Designing a nanobody against DNA polymerase V

How does a binder cover exposed hydrophobic side chains without stranding the polar groups between them? That was the problem posed by this site on DNA polymerase V, where helix, strand and loops bring hydrocarbon surfaces together with amides, charges and bare backbone. Every structure and binding effect described here was predicted by computation, not measured.

The target sequence was: MPRTADIKTAFIAAIQLNPKGYQYLRTESFIEKLREYNWHFTRSDANAWIKRYQQDFVDKTTDHSDNRYWILRNMGRVQ

The starting nanobody was: QVQLVESGGGLVQAGGSLRLSCAASGSTFELIFMGWYRQAPGKQRELVAAIINGPKLVYGDFVKGRFTISRGNAKNTVYLQMNSLSVEDTAVYYCAALTLSSSFILKQYWGQGTQVTVSS

Folding the sequences together gives this model.
Amino acid sequence: MPRTADIKTAFIAAIQLNPKGYQYLRTESFIEKLREYNWHFTRSDANAWIKRYQQDFVDKTTDHSDNRYWILRNMGRVQ
Amino acid sequence: QVQLVESGGGLVQAGGSLRLSCAASGSTFELIFMGWYRQAPGKQRELVAAIINGPKLVYGDFVKGRFTISRGNAKNTVYLQMNSLSVEDTAVYYCAALTLSSSFILKQYWGQGTQVTVSS
Repeated sequence: MPRTADIKTAFIAAIQLNPKGYQYLRTESFIEKLREYNWHFTRSDANAWIKRYQQDFVDKTTDHSDNRYWILRNMGRVQ
Repeated sequence: QVQLVESGGGLVQAGGSLRLSCAASGSTFELIFMGWYRQAPGKQRELVAAIINGPKLVYGDFVKGRFTISRGNAKNTVYLQMNSLSVEDTAVYYCAALTLSSSFILKQYWGQGTQVTVSS
């Protein structure tokens, strides 16, 4: 039986780092990690979950794909 | 509350080597990311090297095999071995960390920076 805590674990495991130094993930990468825990999210489910529970990740998708490009809000500080 | 302490910077001749270290201390937390960024005068901050989600290593494109990031035997410590240094590597090097609390809140921390100066 999949556990609710595994959803958060899958999200963290999907975070990647690009060579420019931004932490990011694709919606499909989150879904792939969820599948490893027997969670089966649609893209709609995954995107809704990210928007609700990981508000520091900002949707920076440049096309109309539901495989969204989520970037951890720049760690910039208010100066 | 996490504090990052860098050491190992300084002045070095071109072609030389330096080893930077960074130790994370503070309240209990899980480290998701720990690594190094650098910033030269008039330039944007850029990734040098990092360890993310355990064993995954990522290097900035300019590194080209000259630098190696590694983890210390104990504690939350990372090292940056910098070899074949050139004048273009002159910058302030910042340790950075991304932590995860028990409430699944991600927090970012930065060290104060350590100056690396490469002379010809």

Numbering runs sequentially along each chain, not by an antibody scheme. Residues belong to the binder unless assigned to the target. Each variant was built on the current lead, initially the starting nanobody, and compared with it.

1. I32E replaced a CDR1 isoleucine that rested against target I12. Due to this mutation, the predicted interaction was severely undermined. No reliable pose emerged, but a carboxylate would plausibly be costly to desolvate against a hydrocarbon side chain.

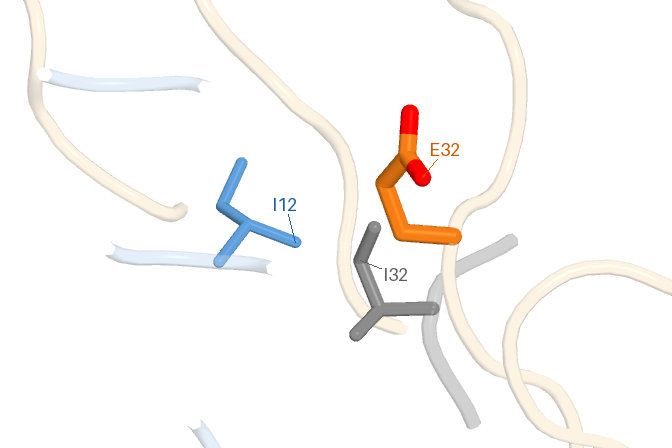
I32E is shown beside target I12, with the old side chain gray, the new one orange and target residues blue. Each close-up shows one of several predicted models, with close polar atoms joined by dashes; only those that persist from model to model count as bonds in the text.

2. F104G/I105R altered CDR3, where F104 lay against target K8 and I105 had no lasting partner. The predicted effect on binding: a probable wash. G104 only grazed target K8, while R105 formed a salt bridge with target D56. A gain may have offset a loss, or neither mattered much.

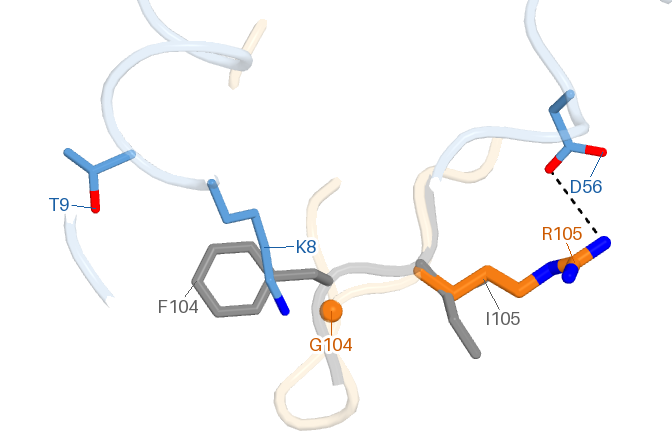
F104G/I105R is shown with target K8, T9 and D56.

3. I52V/Q108R changed a CDR2 isoleucine spanning target I15, Q16 and L17, and a CDR3 glutamine touching target M75. With the pair introduced, computed affinity held steady. V52 kept only target L17, R108 hydrogen-bonded to target Q23, and N53 lost its bond to the target's I12 backbone, perhaps an even trade.

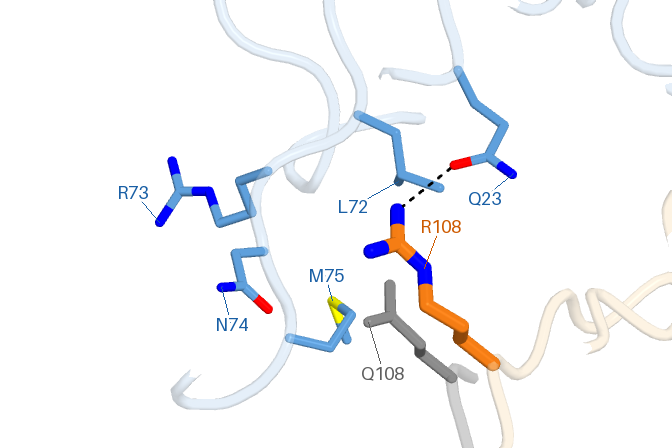
Q108R is shown with target Q23, L72 and M75.

4. N53S/L106M replaced a CDR2 asparagine hydrogen-bonded to the backbone of target I12 and I15, and a CDR3 leucine against target I12. For predicted binding, the pair was harmful. The complex could not be placed with confidence, so contacts offered no explanation, and the starting nanobody remained the current lead.

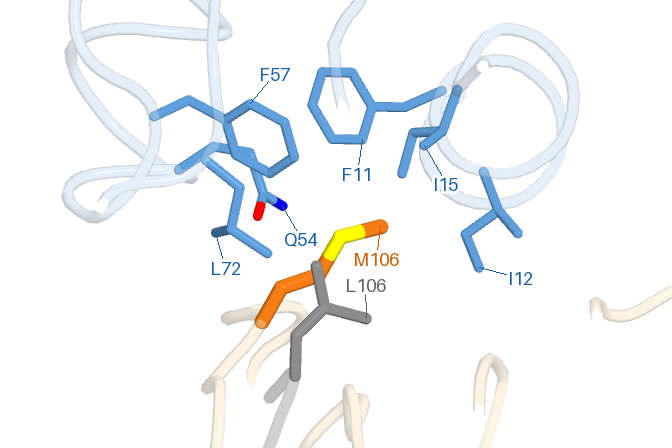
L106M is shown among target I12, I15 and F57.

5. N53H/I105K changed the same backbone-binding asparagine and the unengaged I105. Our model estimated that the mutations boosted binding, and this variant became the current lead. H53 kept both hydrogen bonds and also leaned on target I12 and A13, while K105 found no stable partner. A ring that both bonds and covers surface was the likelier explanation, although neither mutation was tested alone.

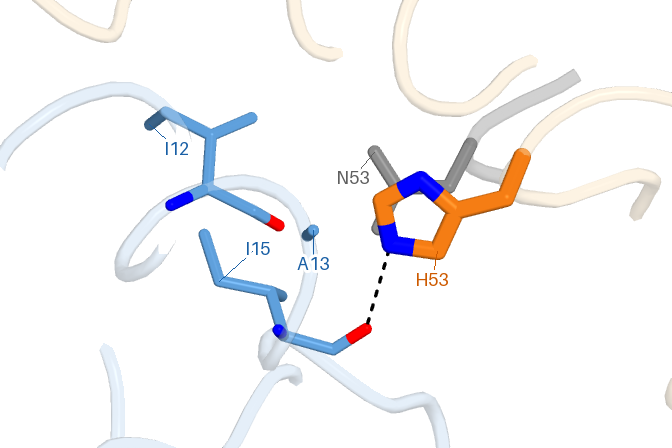
N53H is shown with target I12, A13 and I15.

6. H53N/L106I removed that ring from target I12 and A13 and reshaped L106, which now met target I12, I15 and F57. Our calculations indicated that the pair disfavored complex formation. N53 bonded only to the target's I15 backbone, and I106 lost touch with target I15. Either loss could have outweighed a new contact between R45 and target R77.

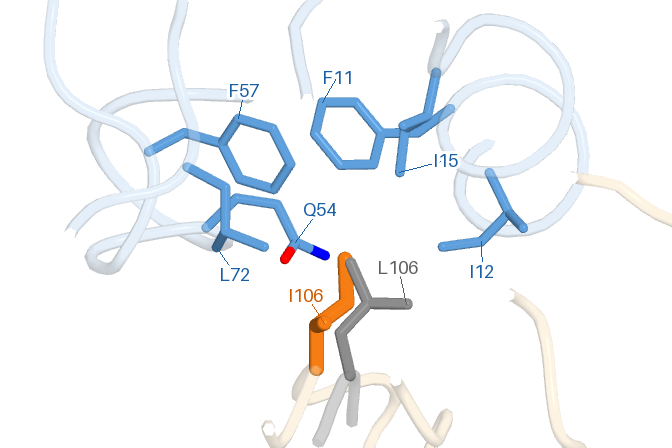
L106I is shown with target I12, I15 and F57.

7. Y59I/L106Y exchanged a CDR2 tyrosine that skimmed target P19, and the leucine nestled among target I12, I15 and F57. Due to these mutations, the modelled interaction was greatly undermined. I59 made no lasting contact. Y106 reached target L72 and hydrogen-bonded to target Q54 but left target I12, as did one H53 bond. The larger ring may have displaced the binder.

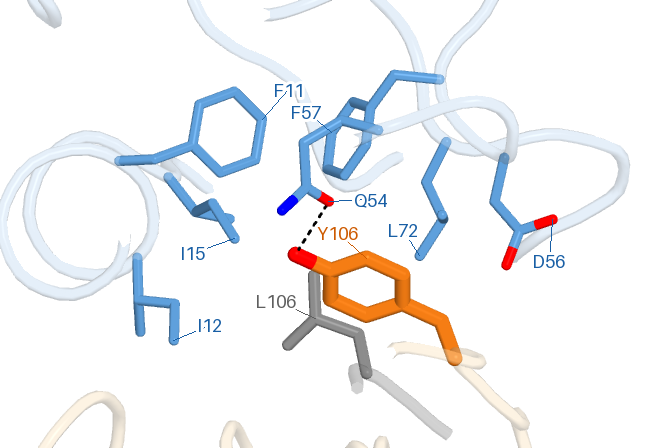
L106Y is shown with target I12, I15, Q54, F57 and L72.

8. L98N/F104D made two CDR3 residues polar: L98, against target L72, and F104, against target K8. The computed verdict on binding: probable impairment. N98 hydrogen-bonded to target Q23 and the D104 backbone to target Q54, while Q108 lost a bond to the target's M75 backbone. The new bonds apparently did not repay what was surrendered.

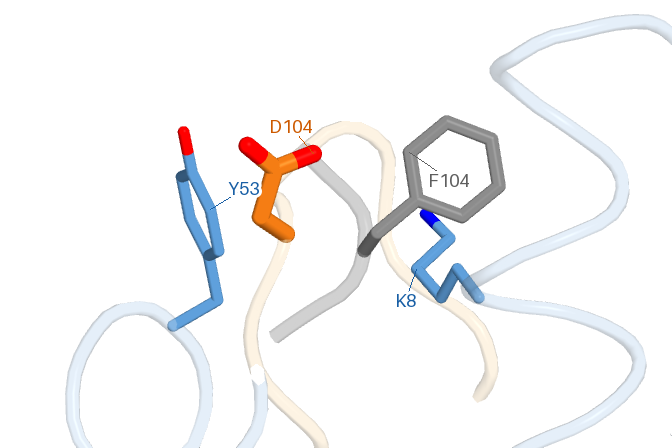
F104D is shown with target K8 and Y53, the old binder overlaid on the new pose.

9. I52V/L106I/Q108N changed I52, against target I15 and Q16; L106, against target I12, I15 and F57; and Q108, bonded to target Q23 and M75. With these introduced, predicted affinity fell. V52 merely brushed target L17, I106 shifted toward target F11 and Q54, and N108 touched target L72 and M75 without hydrogen bonds. H53 also lost contacts, suggesting a general loosening.

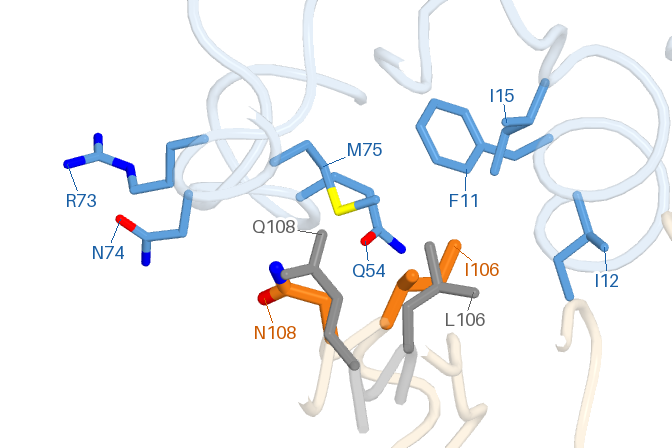
L106I/Q108N is shown with target F11, I12, Q54 and M75.

10. V58M/L98T replaced a CDR2 valine on target L17 and the leucine on target L72. For modelled binding, the pair was inconsequential. M58 still covered target L17, and T98 both touched and hydrogen-bonded to target Q23, possibly compensating for contacts lost at L47 and Q108.

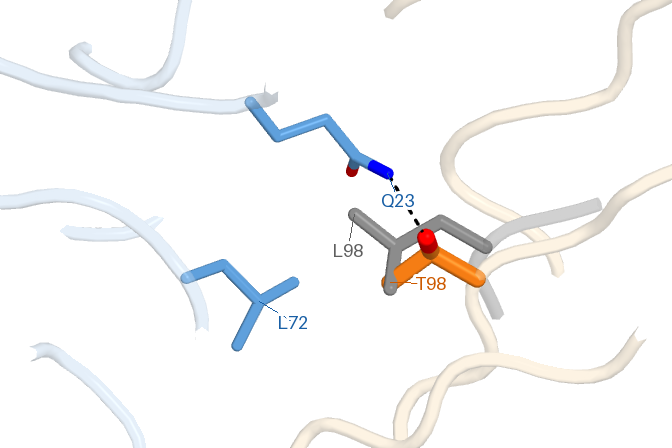
L98T is shown with target Q23 and L72.

11. I32T/F104N put polar groups where I32 met target I12 and F104 met target K8. Our model estimated that this diminished binding. T32 kept its partner, and N104 hydrogen-bonded to target K8 and Q54, but L47, H53 and Q108 all lost contacts. Taken with I32E, this hinted that position 32 preferred a hydrophobic side chain.

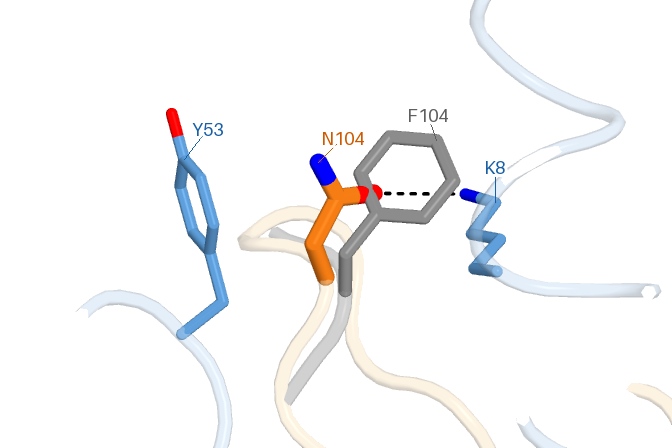
F104N is shown with target K8 and Y53, the old binder overlaid on the new pose.

12. F33T removed a CDR1 ring that sat on target L17. Our calculations indicated that it favored complex formation, and it joined N53H/I105K in the current lead. T33 settled against target Q23 and hydrogen-bonded to it, although Q108 lost its bond to the target's M75 backbone. Here the credit belonged to one mutation. Threonine probably satisfied the target's amide while I52 and V58 kept target L17 covered.

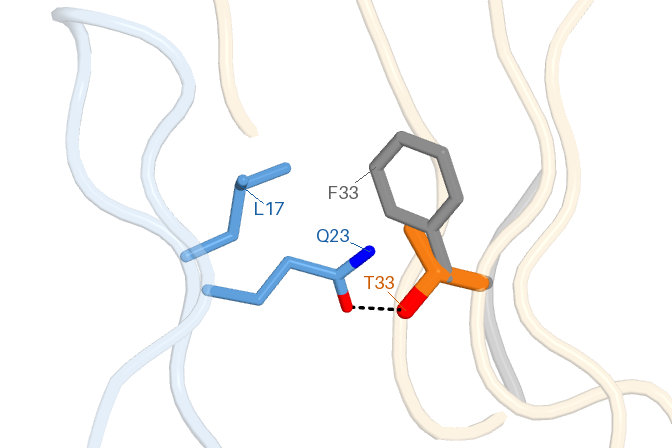
F33T is shown with target L17 and Q23.

13. I52V/F104G/L106I altered the side chains lying on target I15 through L17, target K8, and target I12 and F57, respectively. Due to the trio, the predicted interaction was badly undermined. V52 kept only target L17, G104 made glancing contacts, and I106 met only target F11. T33 and V58 lost their partners too, which a salt bridge from K105 to target D56 seemingly could not offset.

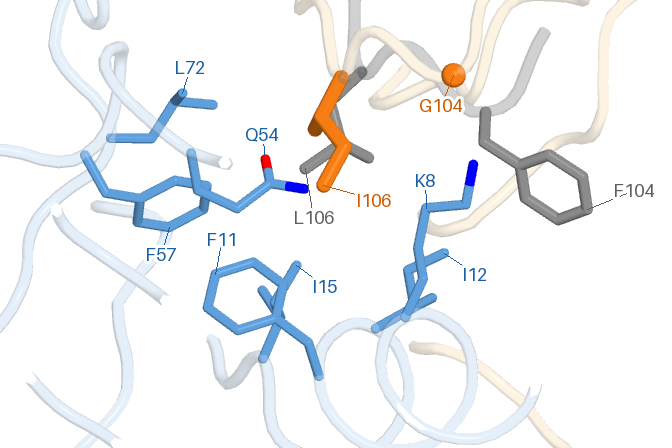
F104G/L106I is shown with target K8, F11, I12 and F57.

14. L98N/Q108L replaced a leucine against target Q23 and L72, and a glutamine that touched target L72 and bonded to the target's R73 backbone. The forecast for binding: probable impairment, and a large one. L108 lay along target L72, N74 and M75. N98 bonded to target Q23 while T33 lost that bond, so the two may have competed for one amide.

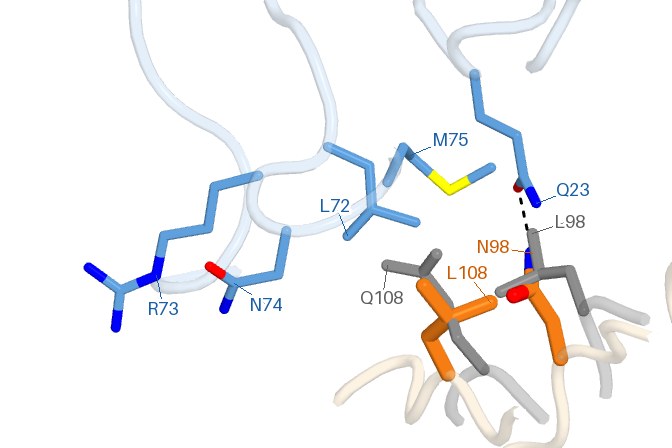
L98N/Q108L is shown with target Q23, L72, R73 and M75.

15. A50R/I52V/F104Y changed a CDR2 alanine just reaching target L17, the isoleucine over target I15 through L17, and the ring on target K8. With these introduced, computed affinity fell sharply. There was no trustworthy pose to inspect. A long, charged arginine crowded into an alanine's space was a reasonable but unproven suspect.

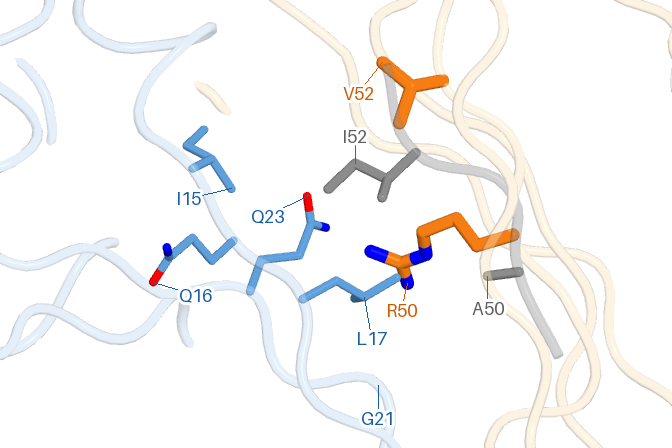
A50R/I52V is shown with target I15, Q16, L17 and Q23.

16. I52V/P55T/F104G again trimmed the side chains on target I15 through L17 and target K8, and replaced a CDR2 proline with no regular partner. For predicted binding, the combination was beneficial, and it became the current lead. V52 held target Q16 and L17, the G104 backbone bonded to target K8, and T55 stayed unengaged. I32 reached target I15, and H53 and W110 gained bonds to the backbone of target A13 and M75, respectively. Variant 13 differed only in having P55 and I106, so keeping L106, relaxing CDR2 by removing proline, or both probably mattered.

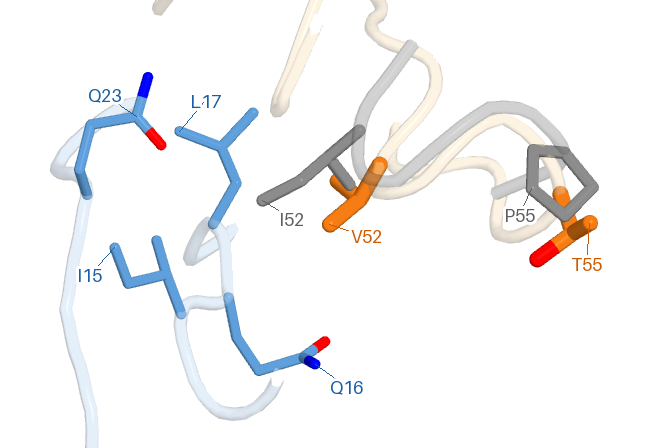
I52V/P55T is shown with target I15, Q16 and L17.

17. T28I/H53N/L106I changed an unengaged CDR1 threonine, the histidine bonded to target A13 and I15, and the leucine among target I12, I15 and F57. Our model estimated that these mutations diminished binding. I28 found no partner. N53 bonded to the target's backbone but no longer covered its A13, and I106 traded target I15 and F57 for target F11. Poorer hydrophobic coverage was the likely cost.

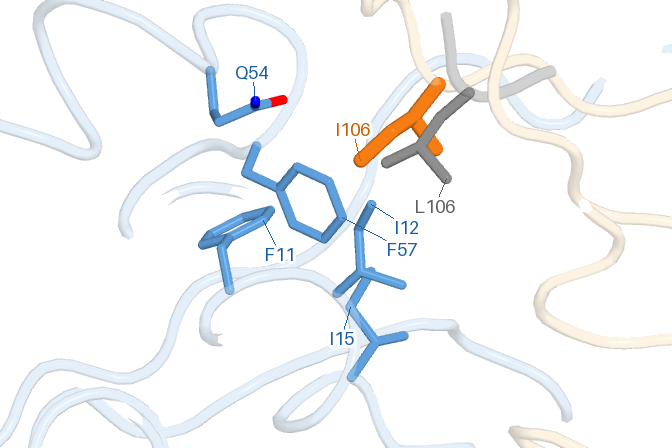
L106I is shown with target F11, I12, I15 and F57.

18. V52R/H53D/K56Q rearranged charge in CDR2, where V52 touched target Q16 and L17, H53 gripped the target's backbone, and K56 hydrogen-bonded to target Q16. Our calculations indicated that this disfavored complex formation. R52 bonded to the target's I15 backbone, but D53 and Q56 disengaged, and T33 lost target Q23. Aspartate cannot donate side-chain hydrogen bonds to backbone carbonyls, which may have contributed.

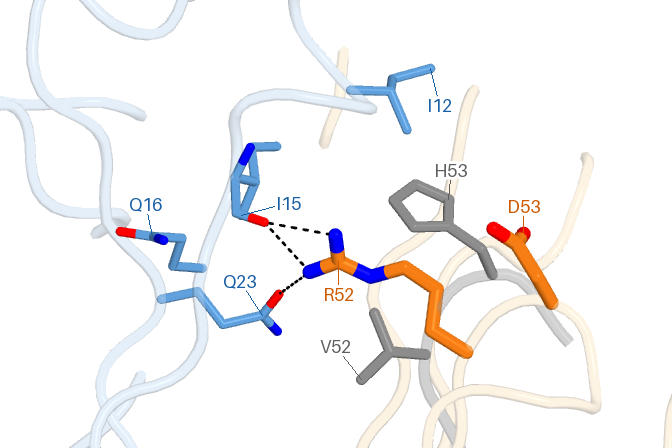
V52R/H53D is shown with target I12, I15, Q16 and Q23, the old binder overlaid on the new pose.

The best design overall was variant 16, carrying F33T/I52V/N53H/P55T/F104G/I105K. Its interface was modelled with confidence, and its predicted binding far exceeded that of the starting nanobody.

Its sequence was: QVQLVESGGGLVQAGGSLRLSCAASGSTFELITMGWYRQAPGKQRELVAAIVHGTKLVYGDFVKGRFTISRGNAKNTVYLQMNSLSVEDTAVYYCAALTLSSSGKLKQYWGQGTQVTVSS

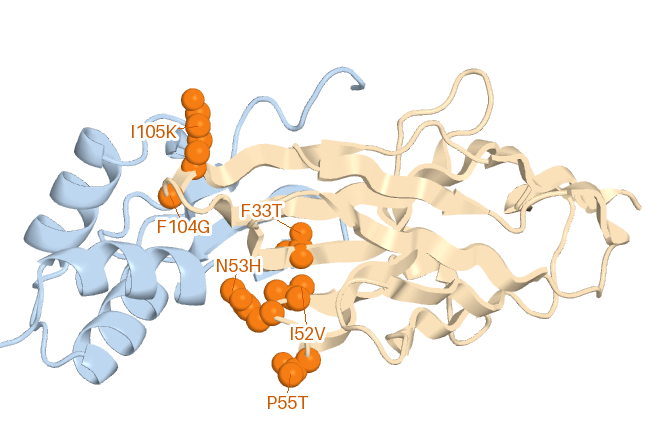
The final complex is shown with the target pale blue, the binder pale orange, and side chains that differ from the start as orange spheres.

So what did this target want? The predictions favored aliphatic side chains over the target's I12, I15 and F57, supplied by I32, L98, L100 and L106. Beside that patch they favored histidine at 53, bonding to the target's backbone, and threonine at 33, pairing with target Q23. L47, V52 and V58 covered target L17, Y37 held target G21, K56 bonded to target Q16, and Q108 and W110 met target M75. Valine at 52 and glycine at 104 were acceptable, depending on the accompanying mutations.

The predictions argued most directly against glutamate at 32. Every variant that replaced L106 or H53, or put asparagine at 98 or arginine at 50, also fared worse, though always alongside other mutations. Overall, they favored adding hydrogen bonds where the hydrophobic core and the grip on the target's backbone stayed intact.